A binder for this site on dCMP deaminase from Pteriomorphia had to suit a chemically mixed surface, where aromatic and aliphatic side chains lay beside a charged loop. Covering nonpolar groups can stabilize a complex, but polar groups that lose their water generally need new partners. The structures and binding effects described here were all computed, and none was measured.

Target sequence: MDTRAFNGTKTDDSPHHKLSDKRGWYINWDEYFMAIALVSAQRSKDPVTQVGACIVNKDNRIVGVGYNGMPNGCSDDDLPWGKSSTNILETKKFYVCHAEMNAIMNKISSNIEGCTIFVSLFPCNECTKIIIQSGIKSVVYYDDKNIHKAEAKASQVMLKKANIHIRYYMNFSVEC

Starting binder, a 79-residue minibinder that met the target with two helices: MDGVEGLAYFYIAKAQDVLADAQRQLREVEAEMARAENPEEFDEQRAHALRRISRPRVIIRNGRQTVREREAELRRRRQ

Predicted starting complex, target first:
Amino acid sequence: MDTRAFNGTKTDDSPHHKLSDKRGWYINWDEYFMAIALVSAQRSKDPVTQVGACIVNKDNRIVGVGYNGMPNGCSDDDLPWGKSSTNILETKKFYVCHAEMNAIMNKISSNIEGCTIFVSLFPCNECTKIIIQSGIKSVVYYDDKNIHKAEAKASQVMLKKANIHIRYYMNFSVEC
Amino acid sequence: MDGVEGLAYFYIAKAQDVLADAQRQLREVEAEMARAENPEEFDEQRAHALRRISRPRVIIRNGRQTVREREAELRRRRQ
């Protein structure tokens, strides 16, 4: 393991790196893909919860990116972003499309079977159904603030039964 | 500051946001427990909030270490 150990490049005892050597400090794939999901979340106009998603195939190519927003053709200025109202139709609940759904629906590949989805927030039950039906086999999440809610508990059940690998984004790290 | 340092700061900032929210979540859970007839009903929520606090602290620590190591490397290359 290899050329990415911190010691490998910083303990090269020469103050002069060989000109033909590869760069010793670059981000790994997880840092790259999760950063894209987190940056994608910054496109969201949701005042409370901004979510981003990034779908990656087995060759480490991005095949879909999304963030939560209103459906195509429904301006973000024309539908409500509030969480509660005396009229439930004046809340975002019935209108907003989640980042996972948008990433999957806007995929640039005809087939995303076996892909990994990087998400800024653990997926709700509805998005989990879409993840499963799309053929995605791995989920990497950054935050799980709602894990105790029924929707997230249902997600965990479905992901386990569908044999989908789930992991928390562990650490920022740099290849060495 | 180079791009790797910039990304480490980005991840530190995102982790700090999560940490602050997790601390708020823990206070809310503990307030619910104080009002509850059966405080044990919140044990799993409390344990989760504590884990949610500890996880971003690791990211912050690792990110700060990465910044320090990268700055030391850049100083050596300027020599």
């Amino acid at each position: 393991m290899d050329t990415r150990a911190f010691n490998g490049t910083k303990t090269d005892d020469s103050p002069h790196h060989k000109l033909s050597d590869k760069r010793g400090w670059y981000i790994n794939w997880d840092e790259y893909f999760m950063a894209i999901a987190l940056v994608s979340a910054q496109r969201s106009k949701d005042p409370v919860t901004q979510v981003g998603a990034c779908i990656v195939n087995k060759d480490n190519r991005i095949v879909g990116v999304g963030y939560n927003g209103m459906p195509n053709g429904c301006s973000d200025d024309d539908l409500p972003w509030g969480k509660s109202s005396t009229n439930i139709l004046e809340t975002k609940k019935f209108y907003v499309c989640h980042a996972e759904m948008n990433a999957i629906m806007n995929k640039i590949s005809s087939n995303i079977e076996g892909c990994t989805i990087f998400v800024s927030l653990f997926p709700c039950n509805e998005c989990t159904k879409i993840i499963i039906q799309s053929g995605i086999k791995s989920v990497v999440y950054y935050d799980d603030k709602n894990i105790h809610k029924a929707e997230a508990k249902a997600s965990q059940v479905m992901l386990k039964k569908a044999n989908i690998h789930i992991r928390y984004y562990m650490n920022f790290s740099v290849e060495c | 500051m180079d791009g790797v340092e910039g990304l480490a700061y980005f991840y530190i900032a995102k982790a700090q946001d999560v940490l602050a929210d997790a601390q708020r979540q823990l206070r809310e859970v503990e307030a619910e427990m104080a009002r509850a007839e059966n405080p044990e009903e919140f044990d799993e929520q409390r344990a989760h909030a504590l884990r949610r606090i500890s996880r971003p602290r690791v990211i912050i620590r690792n990110g700060r270490q990465t910044v320090r190591e990268r700055e030391a490397e850049l100083r050596r290359r300027r020599q």

The first variant was F10→W/H48→Y. Binder F10, in helix 1, lay against target L38 and V39, while H48, in helix 2, hydrogen-bonded to the side chain and backbone of target D144. Predicted affinity was much lower. W10 kept its nonpolar neighbors and added target A35, but Y48 only rested against target I147 and H148. The lost bonds to D144 were a plausible cost.

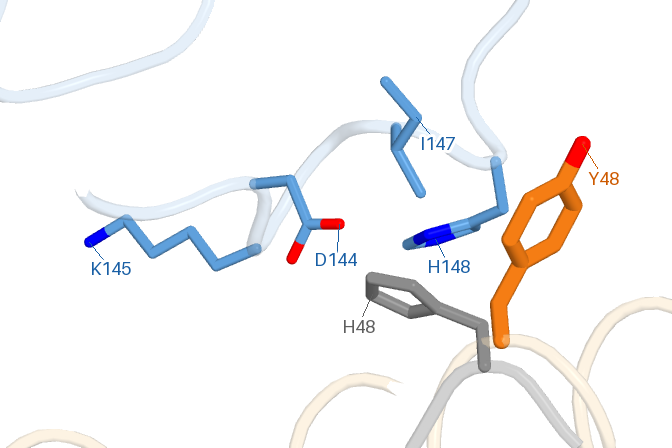
H48→Y near target D144, K145, I147 and H148, with the old side chain gray, the new one orange and target residues blue. Only one of the repeated predictions is pictured each time, with dashes for its possible hydrogen bonds; the text follows the consensus of the predictions, so the two can differ.

In Q25→Y/R70→V, the helix 1 glutamine had bonded to the backbone of target K145, and the helix 2 arginine had touched target W25, close to the like charge of target R23. The variant ranked worse. Y25 leaned on target H148 and V70 still met the tryptophan. Relief from repulsion may not have repaid the missing hydrogen bond.

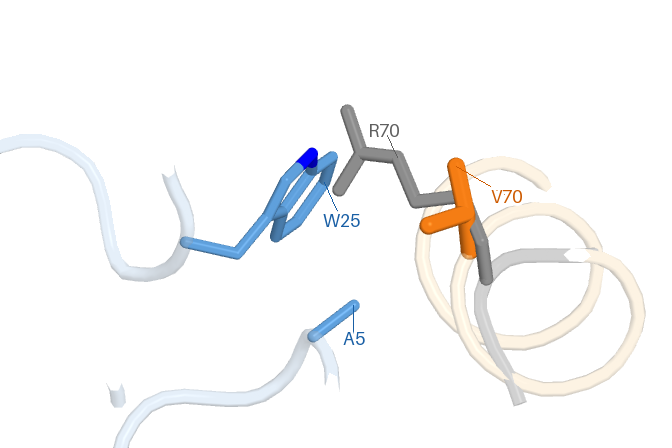
R70→V with target A5 and W25.

V4→I/Q45→R/T66→V altered a helix 1 contact with target W25 and V174, and helix 2 contacts with target H148 (position 45) and target F172 and V174 (position 66). Predicted affinity increased, and this became the best design so far. I4 retained the tryptophan, R45 retained the histidine, and V66 additionally reached target F6. Exchanging a hydroxyl for a methyl probably suited those nonpolar surroundings, although no substitution was tested alone.

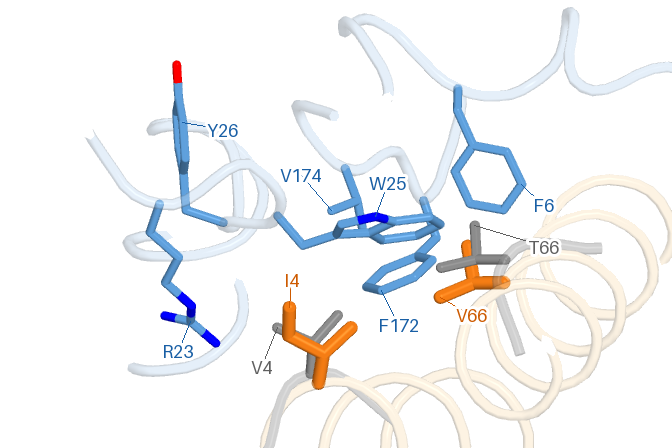
V4→I and T66→V among target F6, R23, W25, Y26, F172 and V174.

Next came A8→W/V18→H/N62→Y. In helix 1, A8 touched target F172 and V18 touched target Y142 and D143; in helix 2, N62 grazed target N171 and F172. The calculation disfavored the variant. W8 met target E31, H18 kept its neighbors, and Y62 reached target F6 and M170. The binder shifted and its L7 and Y11 lost target F172, suggesting that the added bulk displaced existing packing.

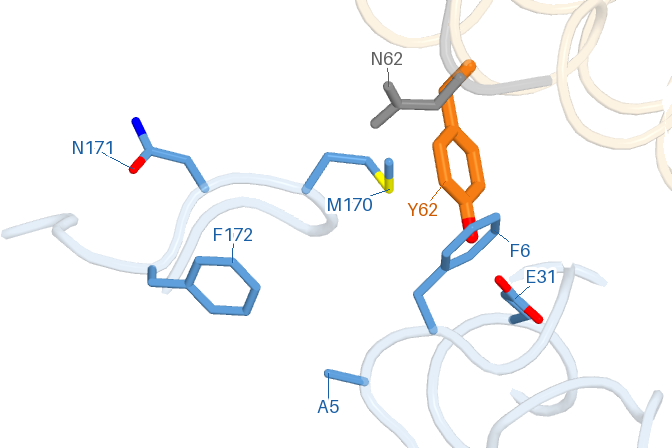
N62→Y with target A5, F6, E31, M170, N171 and F172.

F10→K/I59→N replaced the ring beside target L38 and V39 and a helix 2 side chain lying on target Y142 and Y169. Predicted affinity fell sharply. N59 formed hydrogen bonds with target Y168 and N171, but K10 found no stable partner. A charged, flexible lysine was probably a poor cover for the aliphatic patch.

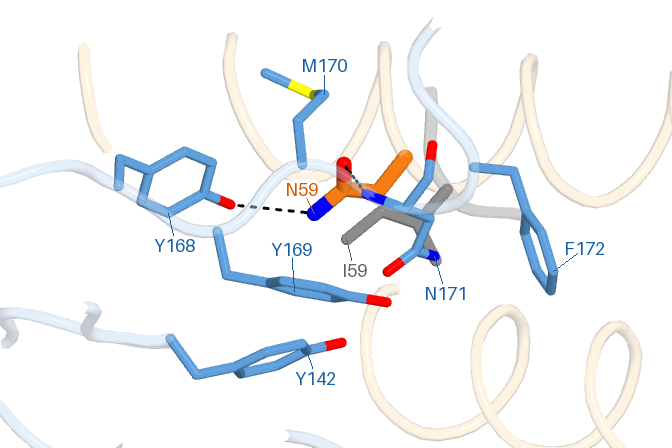
I59→N with target Y142 and Y168 through F172.

E69→Y/R70→E changed neighboring helix 2 residues that both touched target W25, with E69 also reaching target F6. It underperformed in silico. Both new side chains stayed on the tryptophan, but Y69 missed the phenylalanine. Reversing the charge near target R23 produced no salt bridge, so that potential benefit apparently went unrealized.

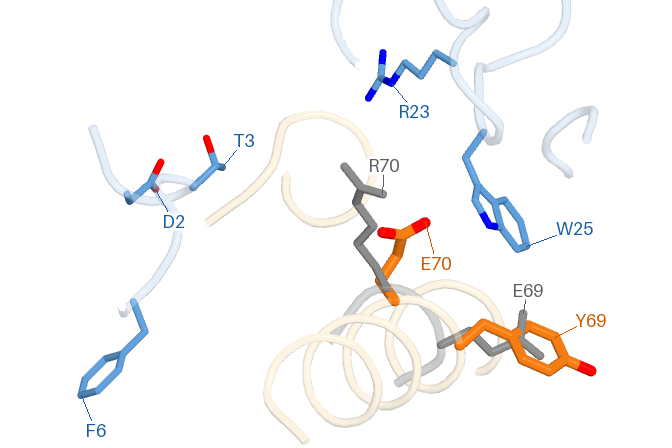
E69→Y and R70→E with target D2, T3, F6, R23 and W25.

In K14→Q/N62→S, the helix 1 lysine had rested on target Y142, and the asparagine had only brushed target N171 and F172. This variant ranked better and became the best design so far. Q14 preserved the tyrosine contact without a charge, while S62 touched target F172 and bonded to its backbone. The short hydroxyl may have fitted that space well, though either substitution could have contributed.

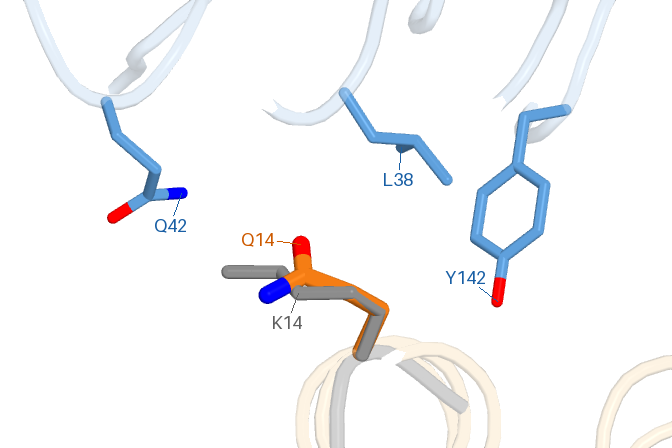
K14→Q with target L38, Q42 and Y142.

V18→M/R55→I involved the valine against target Y142 and D143 and a helix 2 arginine that formed a salt bridge with target D144 and lay along target Y168. The variant ranked far worse, and the calculation could not place it reliably. Isoleucine could not pair with an aspartate, and methionine might have crowded the loop, but both explanations remained inferences.

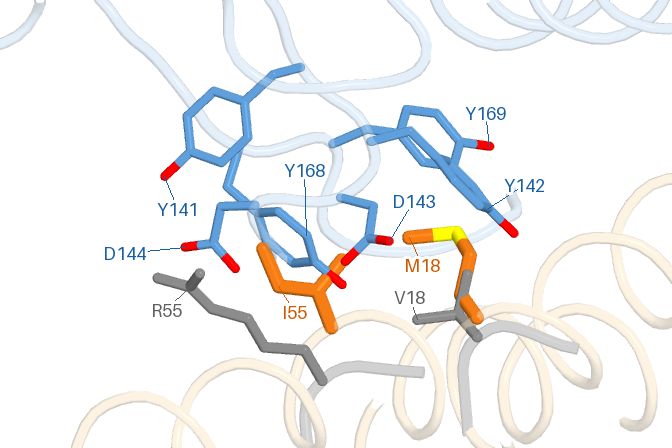
R55→I and V18→M laid onto the earlier design's pose, with target Y141 through D144, Y168 and Y169.

Q25→H/H48→G replaced the residues hydrogen-bonded to target K145 and D144, respectively. Predicted affinity decreased greatly. H25 scarcely reached target H148, and G48 made no consistent contact. The binder had probably lost much of its hold on this loop, and glycine may also have loosened helix 2.

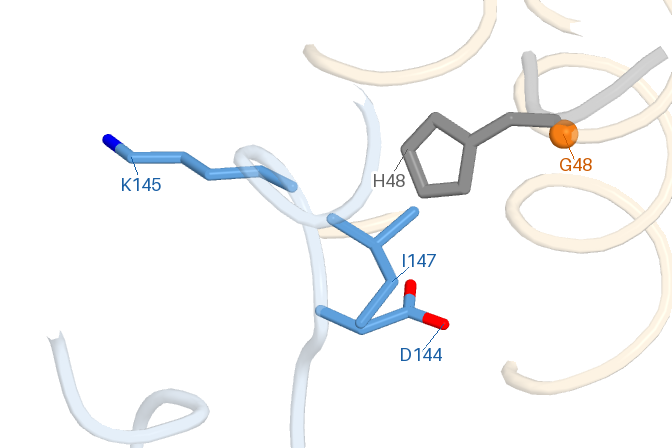
H48→G with target D144, K145 and I147.

R52→L/R55→F exchanged the helix 2 arginines paired with target D143 and D144. The calculation strongly disfavored it and yielded no dependable binding geometry. Nonpolar replacements would presumably have left the adjacent carboxylates without compensating charges.

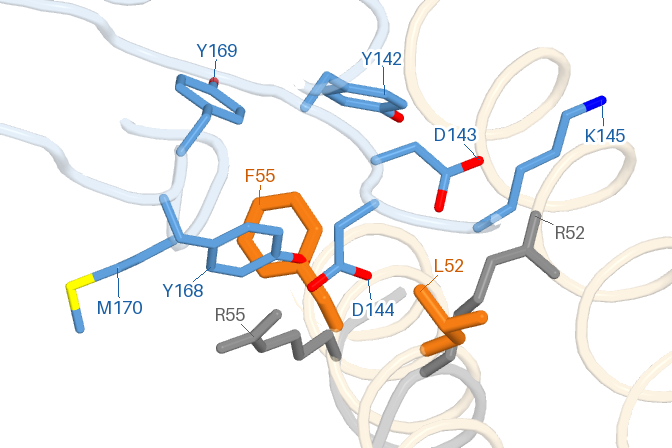
R55→F and R52→L laid onto the earlier design's pose, with target Y142 through K145 and Y168 through M170.

In Q14→Y/I59→A, both original residues touched target Y142, and I59 also touched target Y169. Predicted affinity was essentially unchanged, and the best design so far was retained. Y14 added target L38 and A59 met target M170, while binder Y11 lost several neighbors. Gains and losses may have balanced.

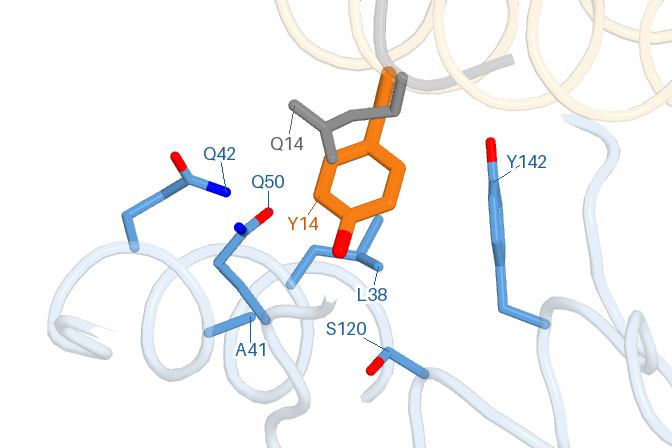
Q14→Y with target L38, A41, Q42, Q50, S120 and Y142.

D21→W/E69→I concerned two marginal contacts, from helix 1 to target K145 and from helix 2 to target W25. The variant underperformed badly in silico. Neither new side chain settled on the target, and binder Q25 and R45 lost their contacts with target K145 and H148. Disturbance of that loop interface was possible, but the contacts did not fully explain so large a drop.

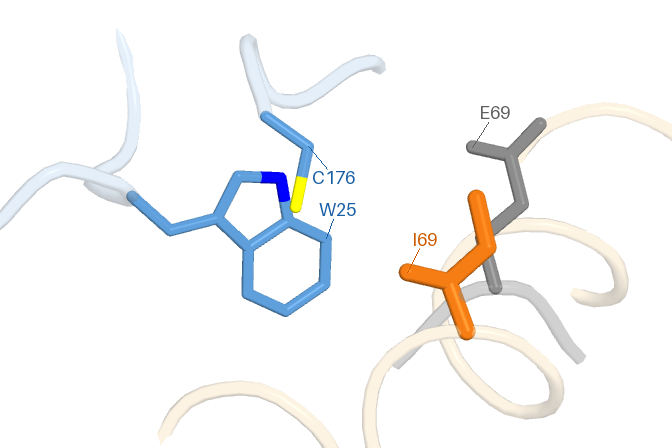
E69→I with target W25 and C176.

L7→Y/F10→V/H48→N altered the helix 1 leucine on target I27 and F172, the ring on target L38 and V39, and the histidine bonded to target D144. Predicted affinity was far lower. Y7 added target E31 and N48 preserved the aspartate bonds, but V10 hardly reached V39. Lost aliphatic packing was a likely contributor, and hydrogen bonds from binder Q25 and S62 also disappeared.

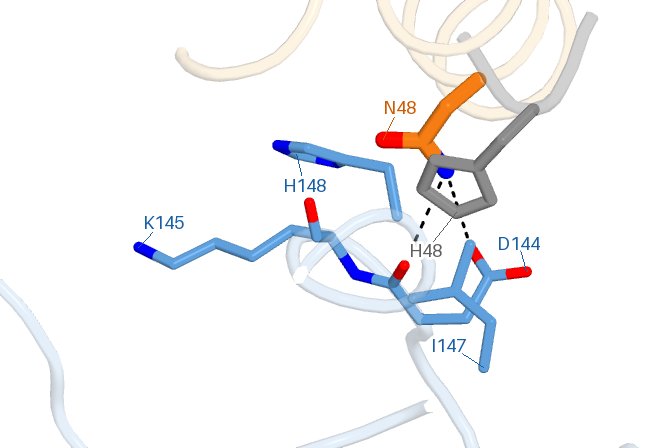
H48→N with target D144, K145, I147 and H148.

R45→L/R70→Y replaced arginines lying against target H148 and W25. It ranked worse. L45 and Y70 kept those same partners, and the like-charge encounter with target R23 was gone, so the contacts offered no clear explanation.

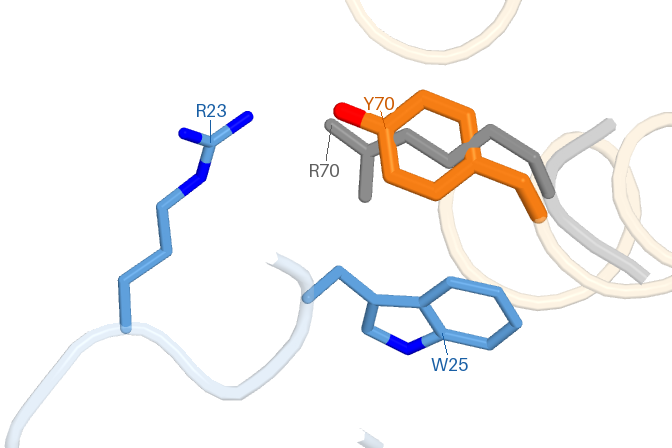
R70→Y with target R23 and W25.

In R52→W/G63→L, the arginine had paired with target D143 and lain along target K145, while the helix 2 glycine just reached target F172. Predicted affinity dropped steeply, with no trustworthy pose. Loss of the salt bridge, crowding at the former glycine, or both could have been responsible.

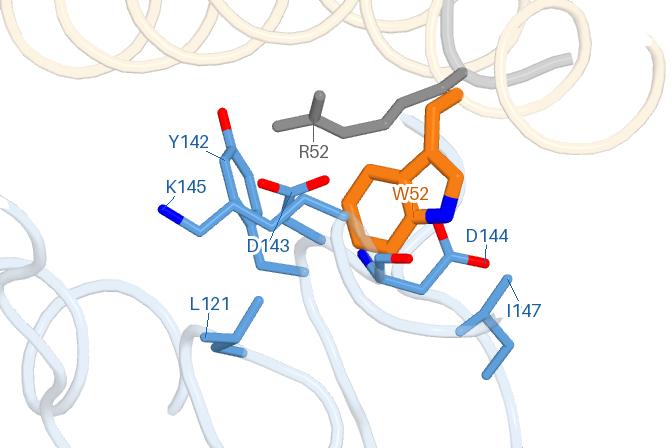
R52→W laid onto the earlier design's pose, with target L121, Y142 through K145 and I147.

L7→E/Y11→F changed the leucine on target I27 and F172 and a helix 1 tyrosine that bonded to the backbone of target E31 and A35, amid nonpolar neighbors including target M34, L38 and Y169. The variant ranked much worse. E7 retained only I27, and F11 lay against target F6, E31 and A35. Either a carboxylate in nonpolar surroundings or the missing hydroxyl might have been costly.

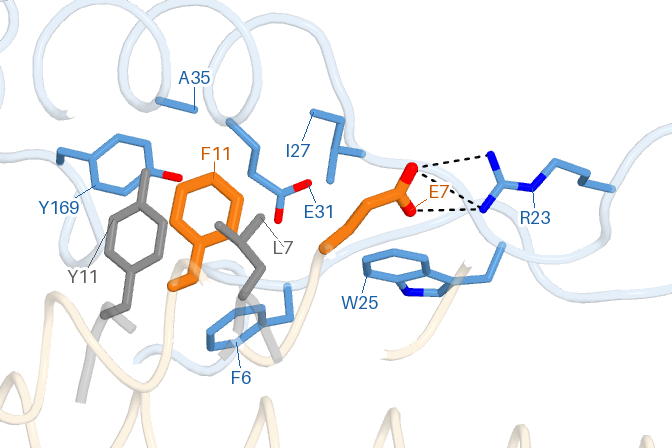
Y11→F and L7→E with target F6, R23, W25, I27, E31, A35 and Y169.

Y11→F/D21→S removed the same backbone-bonded hydroxyl, together with the aspartate that skimmed target K145. It outperformed the best design so far in silico and took its place. S21 remained peripheral, but the binder shifted: its L7 and A8 left target F172 and joined F11 around target F6, while F10 gained target A35. This nonpolar cluster may have compensated for the lost hydrogen bonds. The comparison also implicated L7→E in the preceding result, although D21→S was a further difference.

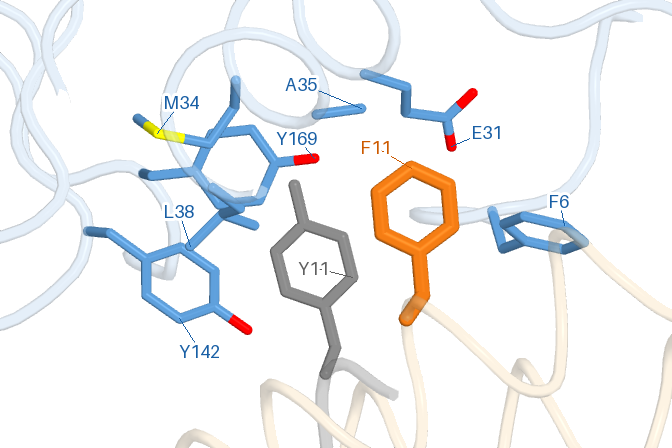
Y11→F with target F6, E31, M34, A35, L38, Y142 and Y169.

I4→L/F10→L changed the residue on target W25 and the ring now spanning target A35, L38 and V39. Predicted affinity decreased. L4 kept the tryptophan and added target R23, whereas L10 only grazed V39, and the backbone bond between binder A15 and target Y142 was lost. Leucine seemed unable to cover the patch as phenylalanine had.

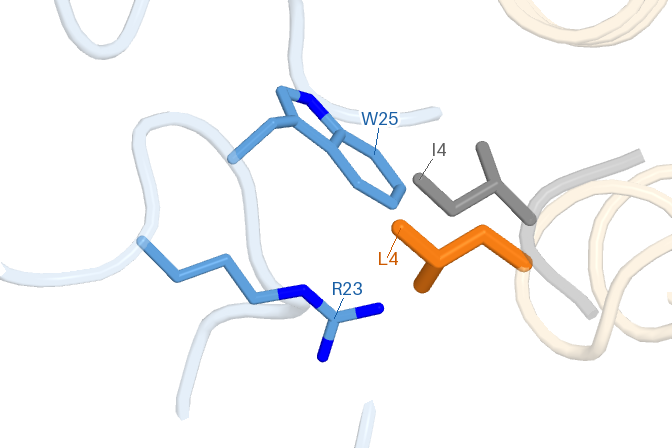
I4→L with target R23 and W25.

The best design overall carried V4→I/Y11→F/K14→Q/D21→S/Q45→R/N62→S/T66→V. Its predicted affinity was much higher than that of the start, and its interface was modelled with confidence.

Final binder sequence: MDGIEGLAYFFIAQAQDVLASAQRQLREVEAEMARAENPEEFDERRAHALRRISRPRVIIRSGRQVVREREAELRRRRQ

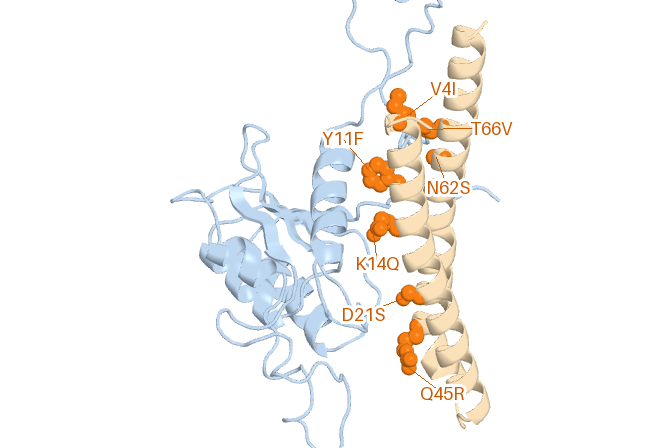
The final complex, with the target pale blue, the binder pale orange and side chains that differ from the start as orange spheres.

Overall, the predictions favored nonpolar side chains on one part of this site and polar partners on the other. Binder L7, A8, F11 and V66 gathered around target F6, I4 met target W25, I59 lay on target M170 and F172, and F10 covered target A35, L38 and V39. Every variant that replaced F10 ranked worse. At the charged loop, the calculation favored keeping binder H48 bonded to target D144, R52 paired with target D143, and Q25 bonded to the backbone of target K145. Arginine was also preferred at binder position 55, although it ended against target Y168 and M170 without its original salt bridge.

The predictions disfavored variants that put charge at binder positions 7 or 10, stripped the loop of its polar partners, or added large rings at positions 8, 21 or 62. Because substitutions were always combined, these preferences were firmer for groups of residues than for any single one.